Scientist: The target is an Azospirillaceae toxin, possibly just one domain: MVRYVAPEADIAAFLRRFREAMETHGLDLWPTPKNRKFEDDTGFTKADAELLVRSLRVIDYATGPEPDDNAARSSGEVWVFGREFEGIDLYLKLKLQFSPHVGGTPSACMSFHPQEYPLKQPHWPQRVGTAPVGRKTR

The starting design is a 70-residue minibinder: MTEEEKLARFHEITGQMDDNEAAYLARLAAIENDDSLSEEEKDRLAQEATKEYMARHASLFQQMVDTQNA

Modelled complex:
Amino acid sequence: MVRYVAPEADIAAFLRRFREAMETHGLDLWPTPKNRKFEDDTGFTKADAELLVRSLRVIDYATGPEPDDNAARSSGEVWVFGREFEGIDLYLKLKLQFSPHVGGTPSACMSFHPQEYPLKQPHWPQRVGTAPVGRKTR
Amino acid sequence: MTEEEKLARFHEITGQMDDNEAAYLARLAAIENDDSLSEEEKDRLAQEATKEYMARHASLFQQMVDTQNA
């Protein structure tokens, strides 16, 4: 199956909206086992996560928007980014959920932990041939 | 710094990050469109541009870290 690739403008718009929501509501960093393990292993805090998310660029995009696979969770679409930080290739999964009943737009970070497999980043400049400095390659 | 001052500084830095990305992409487009360059020269110039982009981005990110800790 050919995976959808969002246009650069749509990615930029998502990132701007996510940062705005984060400024209003804070980052909702989910306490999943992988996220907790990363925090415990590195001392990386929610504030550190906010800085890194704020710095994401279009070229960091990997996938999305895609439906949230968990049918018990309504609305919002999932966006995945890859970002190297201090020698660690991170997997970031973000969602904005719009709900008139809750008020505001929750800025969820569903995943913030090391990549278990290399991410494809379709807007990374292809002529360079590899991910940014610090990303592991074979 | 107050939290409002930190936020204003973050917006300034992210604006500079936007400018850095725009300049980088423009430089790559100029390289790609230069018919006087061989493919090997285009590869070399693109790699140089990418190294410079990443270094500036890392410097700007460090400024965000410094602002957070201020």

How does it sit?

Colleague: These structures and binding effects are model predictions, so experiments might show something different. Two binder helices lie across the target. The binder's F10, F61 and M64 gather around target L51, its D18 and E21 meet target R57, and its Y24 and L28 rest on target P125. Binder E32, E39 and D43 form salt bridges with R127 in a target loop. This design is our reference until a mutant improves on it.

Scientist: Does the binder substitution L7N favour binding or disfavour it?

Colleague: Neither, the predictions suggest. Asparagine lies against target E23 just as leucine does, so that contact seems not to need a hydrophobic side chain. Leucine stays.

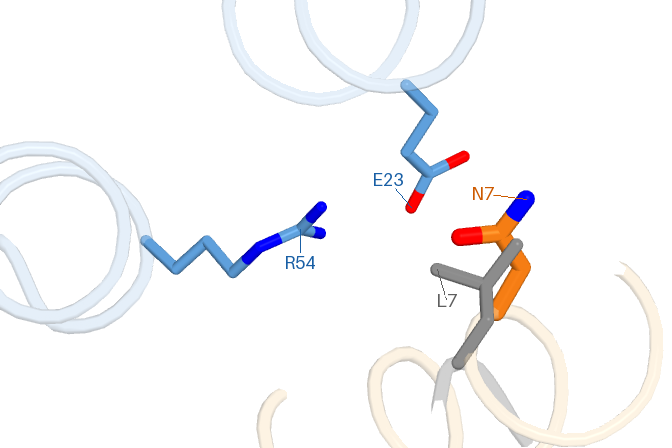
L7N beside target E23 and R54, with the old side chain gray, the new one orange and target residues blue. Here and below, any dashes link polar atoms that lie close in one sampled model; the text counts only contacts that most of the models share.

Scientist: Would E21Q with Q68V count as affinity maturation?

Colleague: No, predicted affinity erodes sharply. Glutamine keeps glutamate's hydrogen bond to the target's V58 backbone, and valine still touches target L51, so the contacts don't explain it. Losing negative charge beside target R57 might matter, but either substitution could be responsible. Neither is kept.

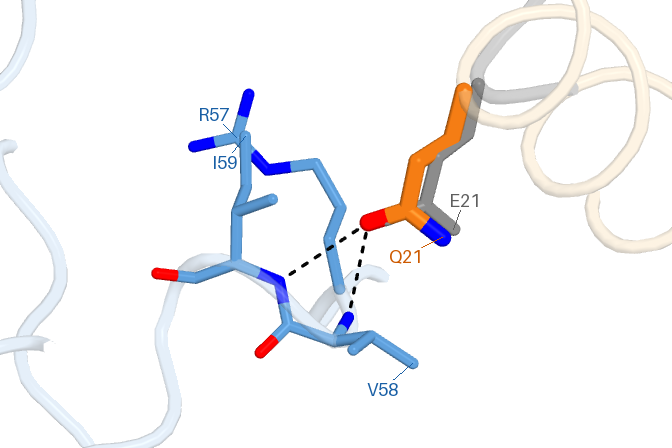
E21Q with target R57, V58 and I59.

Scientist: Tighter or looser binding after E32S?

Colleague: Looser, as modelled. Glutamate forms a salt bridge with target R127, whereas the short, neutral serine finds no lasting partner. That lost charge pairing is the likely cost, and glutamate stays.

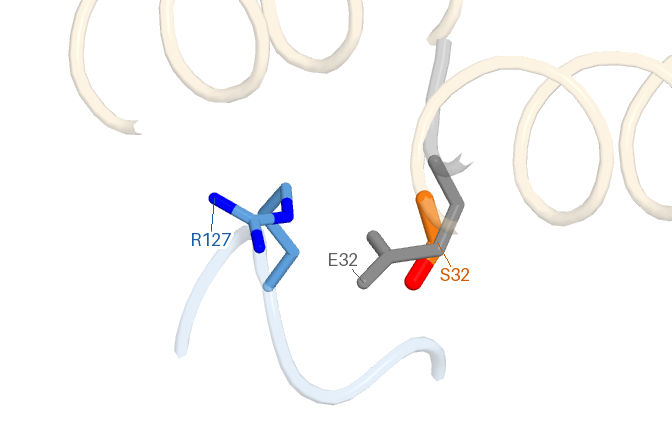
E32S with target R127.

Scientist: How would binding shift with Y24F?

Colleague: It is predicted to strengthen, making this mutant the reference. Without its hydroxyl, the ring keeps target P125 and adds target I59, nonpolar neighbours that plausibly prefer phenylalanine. Elsewhere, binder H57 moves from target R57 to R83, and binder T14 leaves target R54.

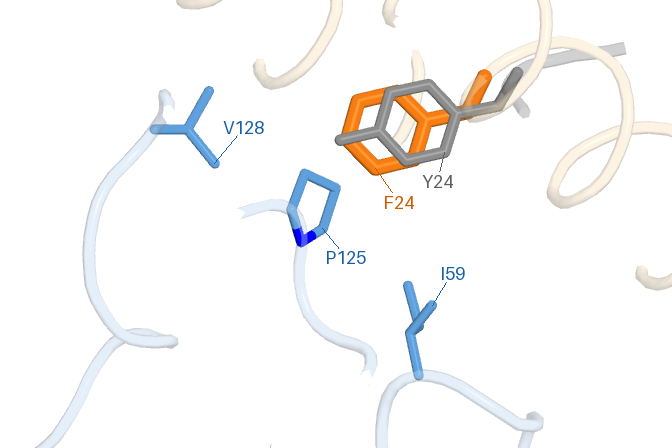
Y24F with target I59, P125 and V128.

Scientist: Does the M54D mutant bind more tightly than the reference?

Colleague: No, computed binding is weaker, so methionine stays. It rests on target W124 and P132, which aspartate abandons for target R138. A short, charged side chain probably suits those rings poorly. Binder D18 also switches its salt bridge from target R57 to R19, and binder F24 loses target I59.

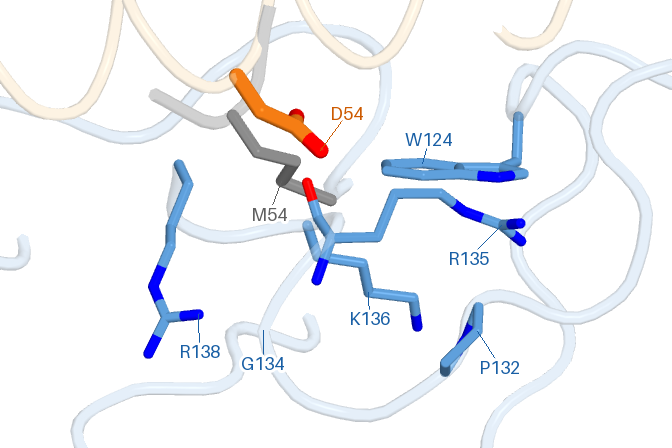
M54D with target W124, P132 and R138.

Scientist: Does L28V help binding or hinder it?

Colleague: It helps in the predictions and joins the reference. Both side chains touch target P125, while binder H57 regains target R57 and binder M54 loses target P132. The smaller valine may let the helix settle better, though the contacts offer no clear explanation.

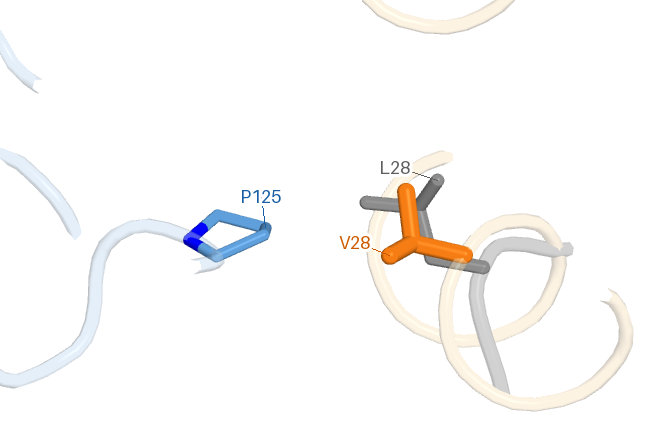
L28V with target P125.

Scientist: Would D18E together with E32V mature affinity?

Colleague: No, expected affinity drops steeply, and both are discarded. The longer acid at binder position 18 pairs with target R16 and R19 instead of R57. Valine still touches target R127 but cannot form a salt bridge. That echoes E32S, although the two substitutions' shares of the loss are unknown.

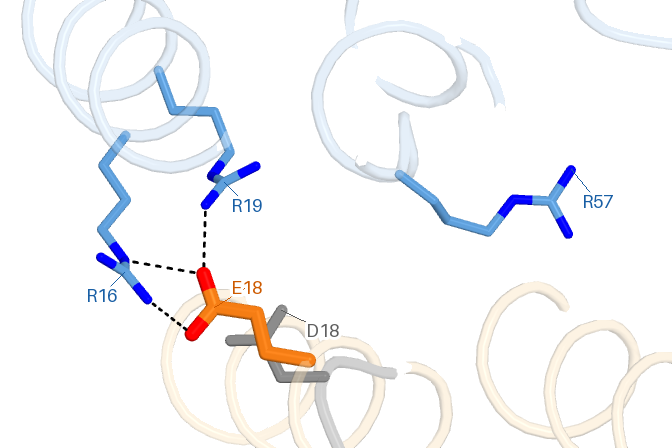
D18E with target R16, R19 and R57.

Scientist: Tighter or looser with F24W?

Colleague: Much looser, by prediction, so phenylalanine remains. Tryptophan touches the same target residues, I59, W124 and P125, but binder E21 loses its hydrogen bonds to the backbone of target V58 and I59, and binder M17 leaves target R57. The larger ring may wedge that neighbouring stretch apart.

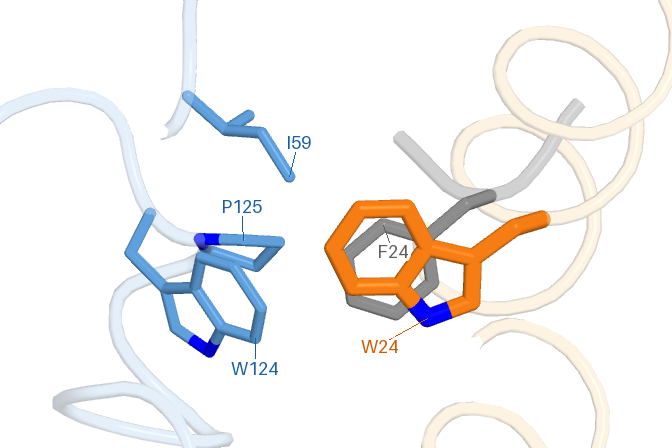
F24W with target I59, W124 and P125.

Scientist: What would Y53F do to binding?

Colleague: Probably little, according to the model. Either ring lies against target I59 and W124, suggesting that the hydroxyl is dispensable. The reference keeps tyrosine.

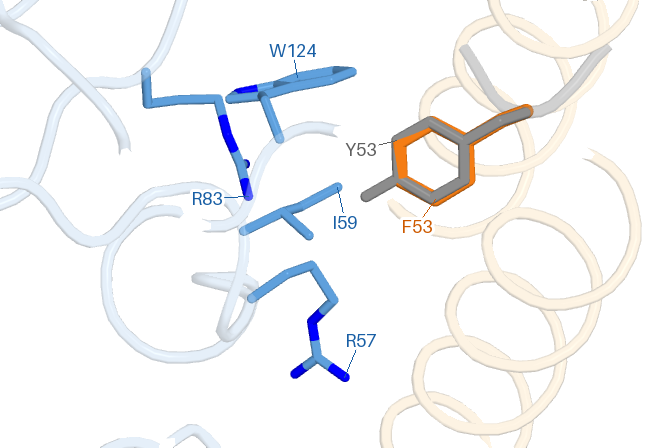
Y53F with target R57, I59, R83 and W124.

Scientist: Does the E21Y mutant hold the target more tightly than the reference?

Colleague: No, modelled binding is far weaker, and glutamate stays. Tyrosine still contacts target R57, V58 and I59, but loses the hydrogen bonds to the backbone of the latter two. Binder F24 and L25 also come off target I59. The bulky ring seems to disrupt both a polar anchor and the packing around it.

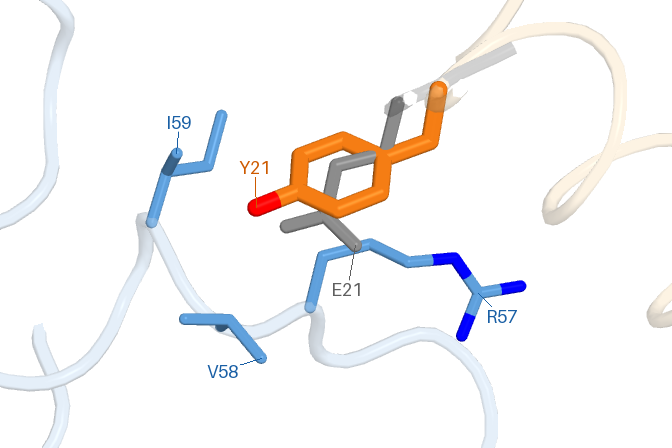
E21Y with target R57, V58 and I59.

Scientist: Is Y53K favourable or unfavourable?

Colleague: Strongly unfavourable for predicted binding, so it is dropped. Lysine only grazes target I59 and W124, and binder E21 again loses its hydrogen bonds to the target backbone. Since phenylalanine is tolerated, the ring's packing is probably what matters here.

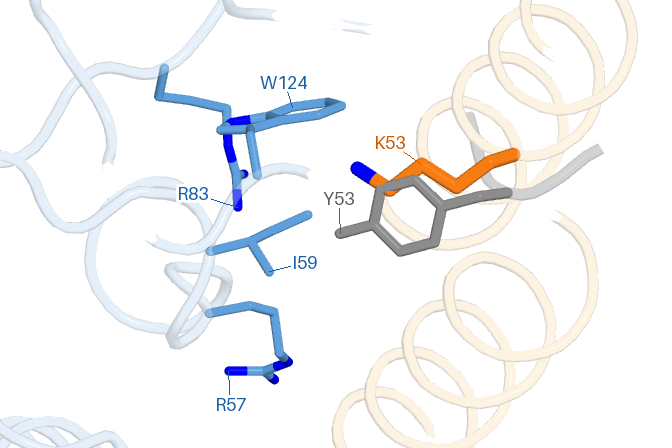
Y53K with target R57, I59, R83 and W124.

Scientist: Would T14D plus M54K be an affinity-maturing change?

Colleague: Yes, computed affinity rises, and both enter the reference. Aspartate keeps threonine's backbone hydrogen bond to target R57 and adds salt bridges to target R19, R54 and R57, which may outweigh repulsion from nearby target E23. Where methionine by now only brushes target W124, lysine rests against it and hydrogen-bonds to the target's A131 backbone. Either substitution could supply the gain.

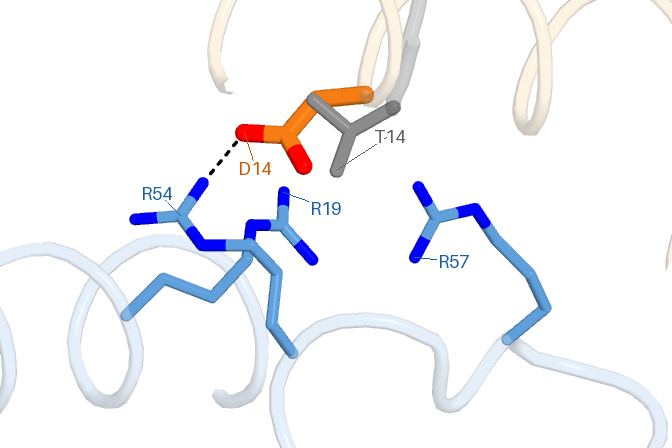
T14D with target R19, R54 and R57.

Scientist: Does V65L tighten or loosen binding?

Colleague: Neither, really, in the model. Valine skims target L51, and leucine merely skims target D48 and L51, so the position looks peripheral. Valine is retained.

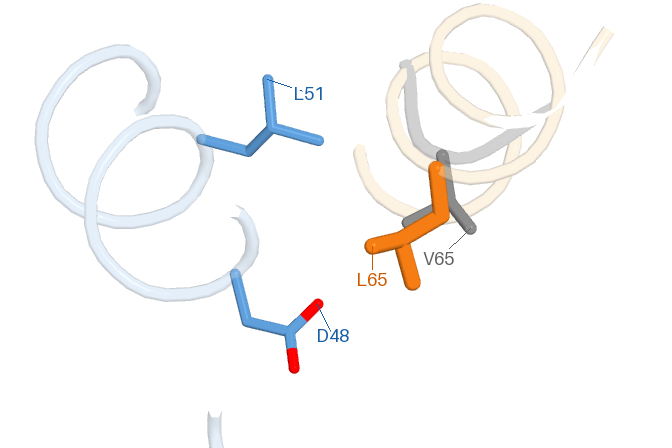
V65L with target D48 and L51.

Scientist: How would binding respond to F10L?

Colleague: It is expected to hold steady. Leucine keeps phenylalanine's contact with target R54 and gives up target L51, perhaps cheaply because other binder residues cover it. The reference is unchanged.

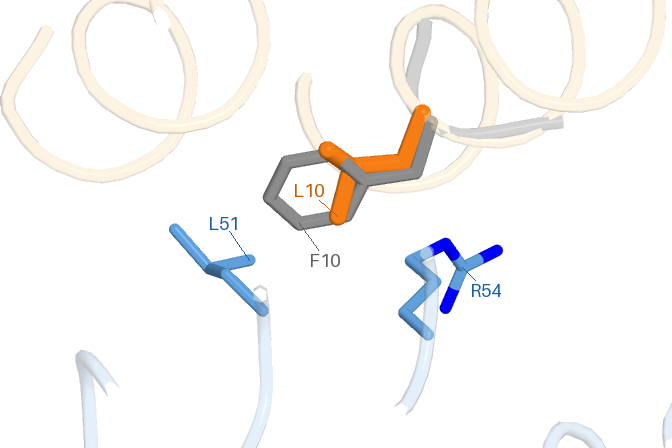
F10L with target L51 and R54.

Scientist: Does a mutant carrying D14E and A46G bind more tightly than the reference?

Colleague: No, predicted binding is essentially the same, and neither carries forward. Glutamate retains salt bridges with target R19 and R54 but loses R57. Glycine gives up alanine's contact with target R127. Either acid may serve at binder position 14, unless the two effects cancel.

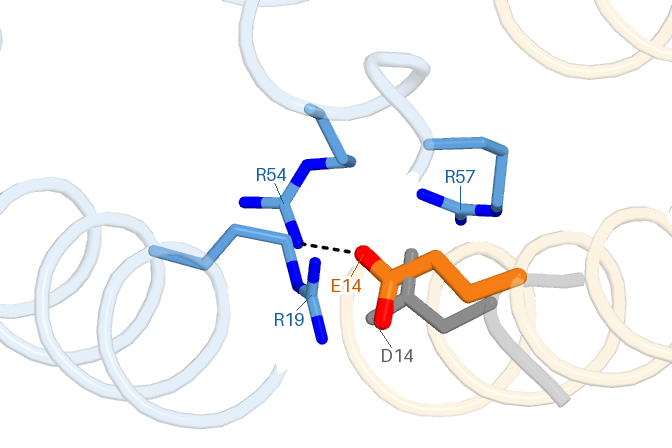
D14E with target R19, R54 and R57.

Scientist: Do A46L and M64W together favour binding or disfavour it?

Colleague: They disfavour it heavily in the predictions, and both are set aside. Each keeps its old contacts, with leucine adding target V128 and tryptophan adding target S55. However, binder D14 loses its salt bridges to target R19 and R57, and binder M17 leaves target S55. Extra bulk at either site may shift the binder off more valuable contacts.

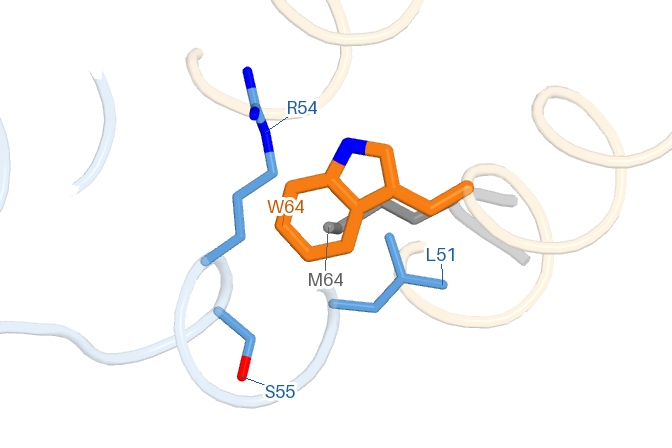
M64W with target L51, R54 and S55.

Scientist: Would A46G alone mature affinity?

Colleague: No, modelled affinity stays flat, and alanine remains. Glycine loses target R127 and scarcely reaches target V128, so the methyl group apparently contributes little. This also suggests that D14E is roughly neutral.

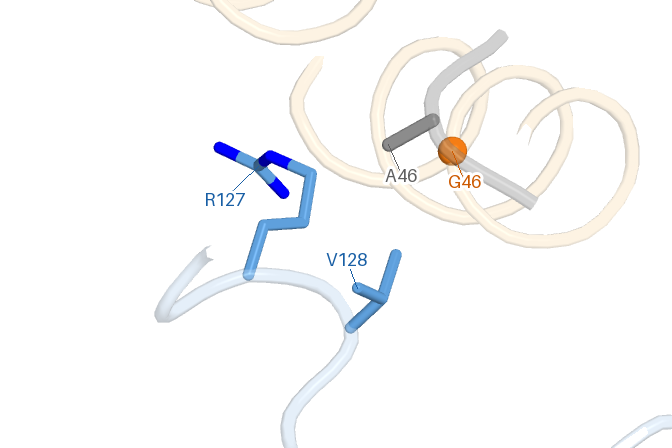
A46G with target R127 and V128.

Scientist: Tighter or looser after K54L?

Colleague: Neither, as computed, so lysine stays. Leucine trades the contact with target W124 and the hydrogen bond to target A131 for packing against target V133. Positive charge seems unnecessary here, which points indirectly to T14D as the source of the earlier paired gain.

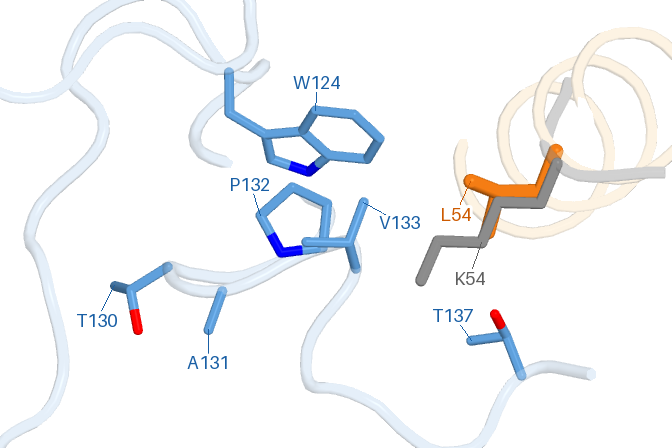
K54L with target W124, A131 and V133.

Scientist: How would binding shift if the binder took on E32D?

Colleague: No real shift is predicted, and glutamate is kept. The shorter aspartate loses the packing against target R127 but preserves the salt bridge. Set beside E32S, this suggests that charge matters more than length.

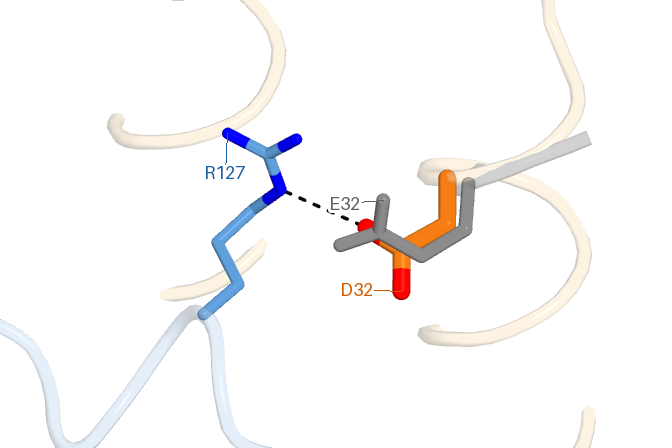
E32D with target R127.

Scientist: Which design comes out best overall?

Colleague: The one carrying T14D, Y24F, L28V and M54K. It is predicted to bind far better than the start, with a confidently modelled interface. Its sequence is: MTEEEKLARFHEIDGQMDDNEAAFLARVAAIENDDSLSEEEKDRLAQEATKEYKARHASLFQQMVDTQNA

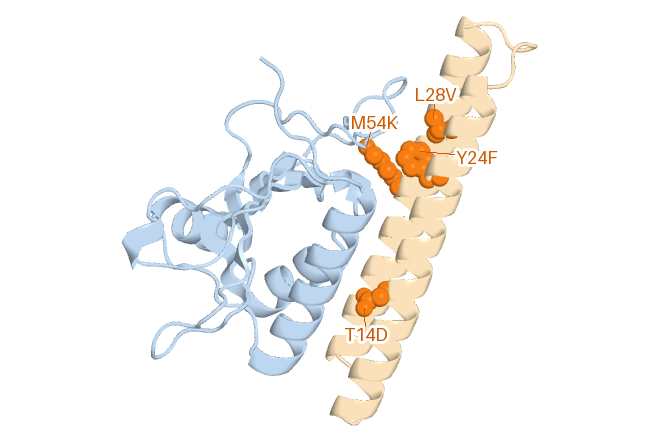
The whole final complex, with the target pale blue, the binder pale orange and side chains that differ from the start as orange spheres.

Scientist: So what does this target want from a binder?

Colleague: The predictions favour acids facing its arginines: aspartate or glutamate at binder position 14 for target R19 and R54, and either at position 32 for target R127. Binder D18, E39 and D43 add salt bridges, though none is tested alone. They also favour keeping binder E21, which hydrogen-bonds to the backbone of target V58 and I59.

Around target I59, W124 and P125, the preference is for closely sized packing, with phenylalanine at binder position 24, valine at 28 and tyrosine or phenylalanine at 53. Position 54 accepts lysine or leucine. Binder F61, M64 and Q68 cover target L51, with their individual worth unresolved, while binder positions 7, 10 and 65 show some latitude.

The predictions argue against removing the acid at binder position 32, or placing tyrosine at 21, tryptophan at 24, lysine at 53 or aspartate at 54. They also disfavour pairing E21Q with Q68V, and enlarging 46 and 64 together, where the added contacts come with lost salt bridges.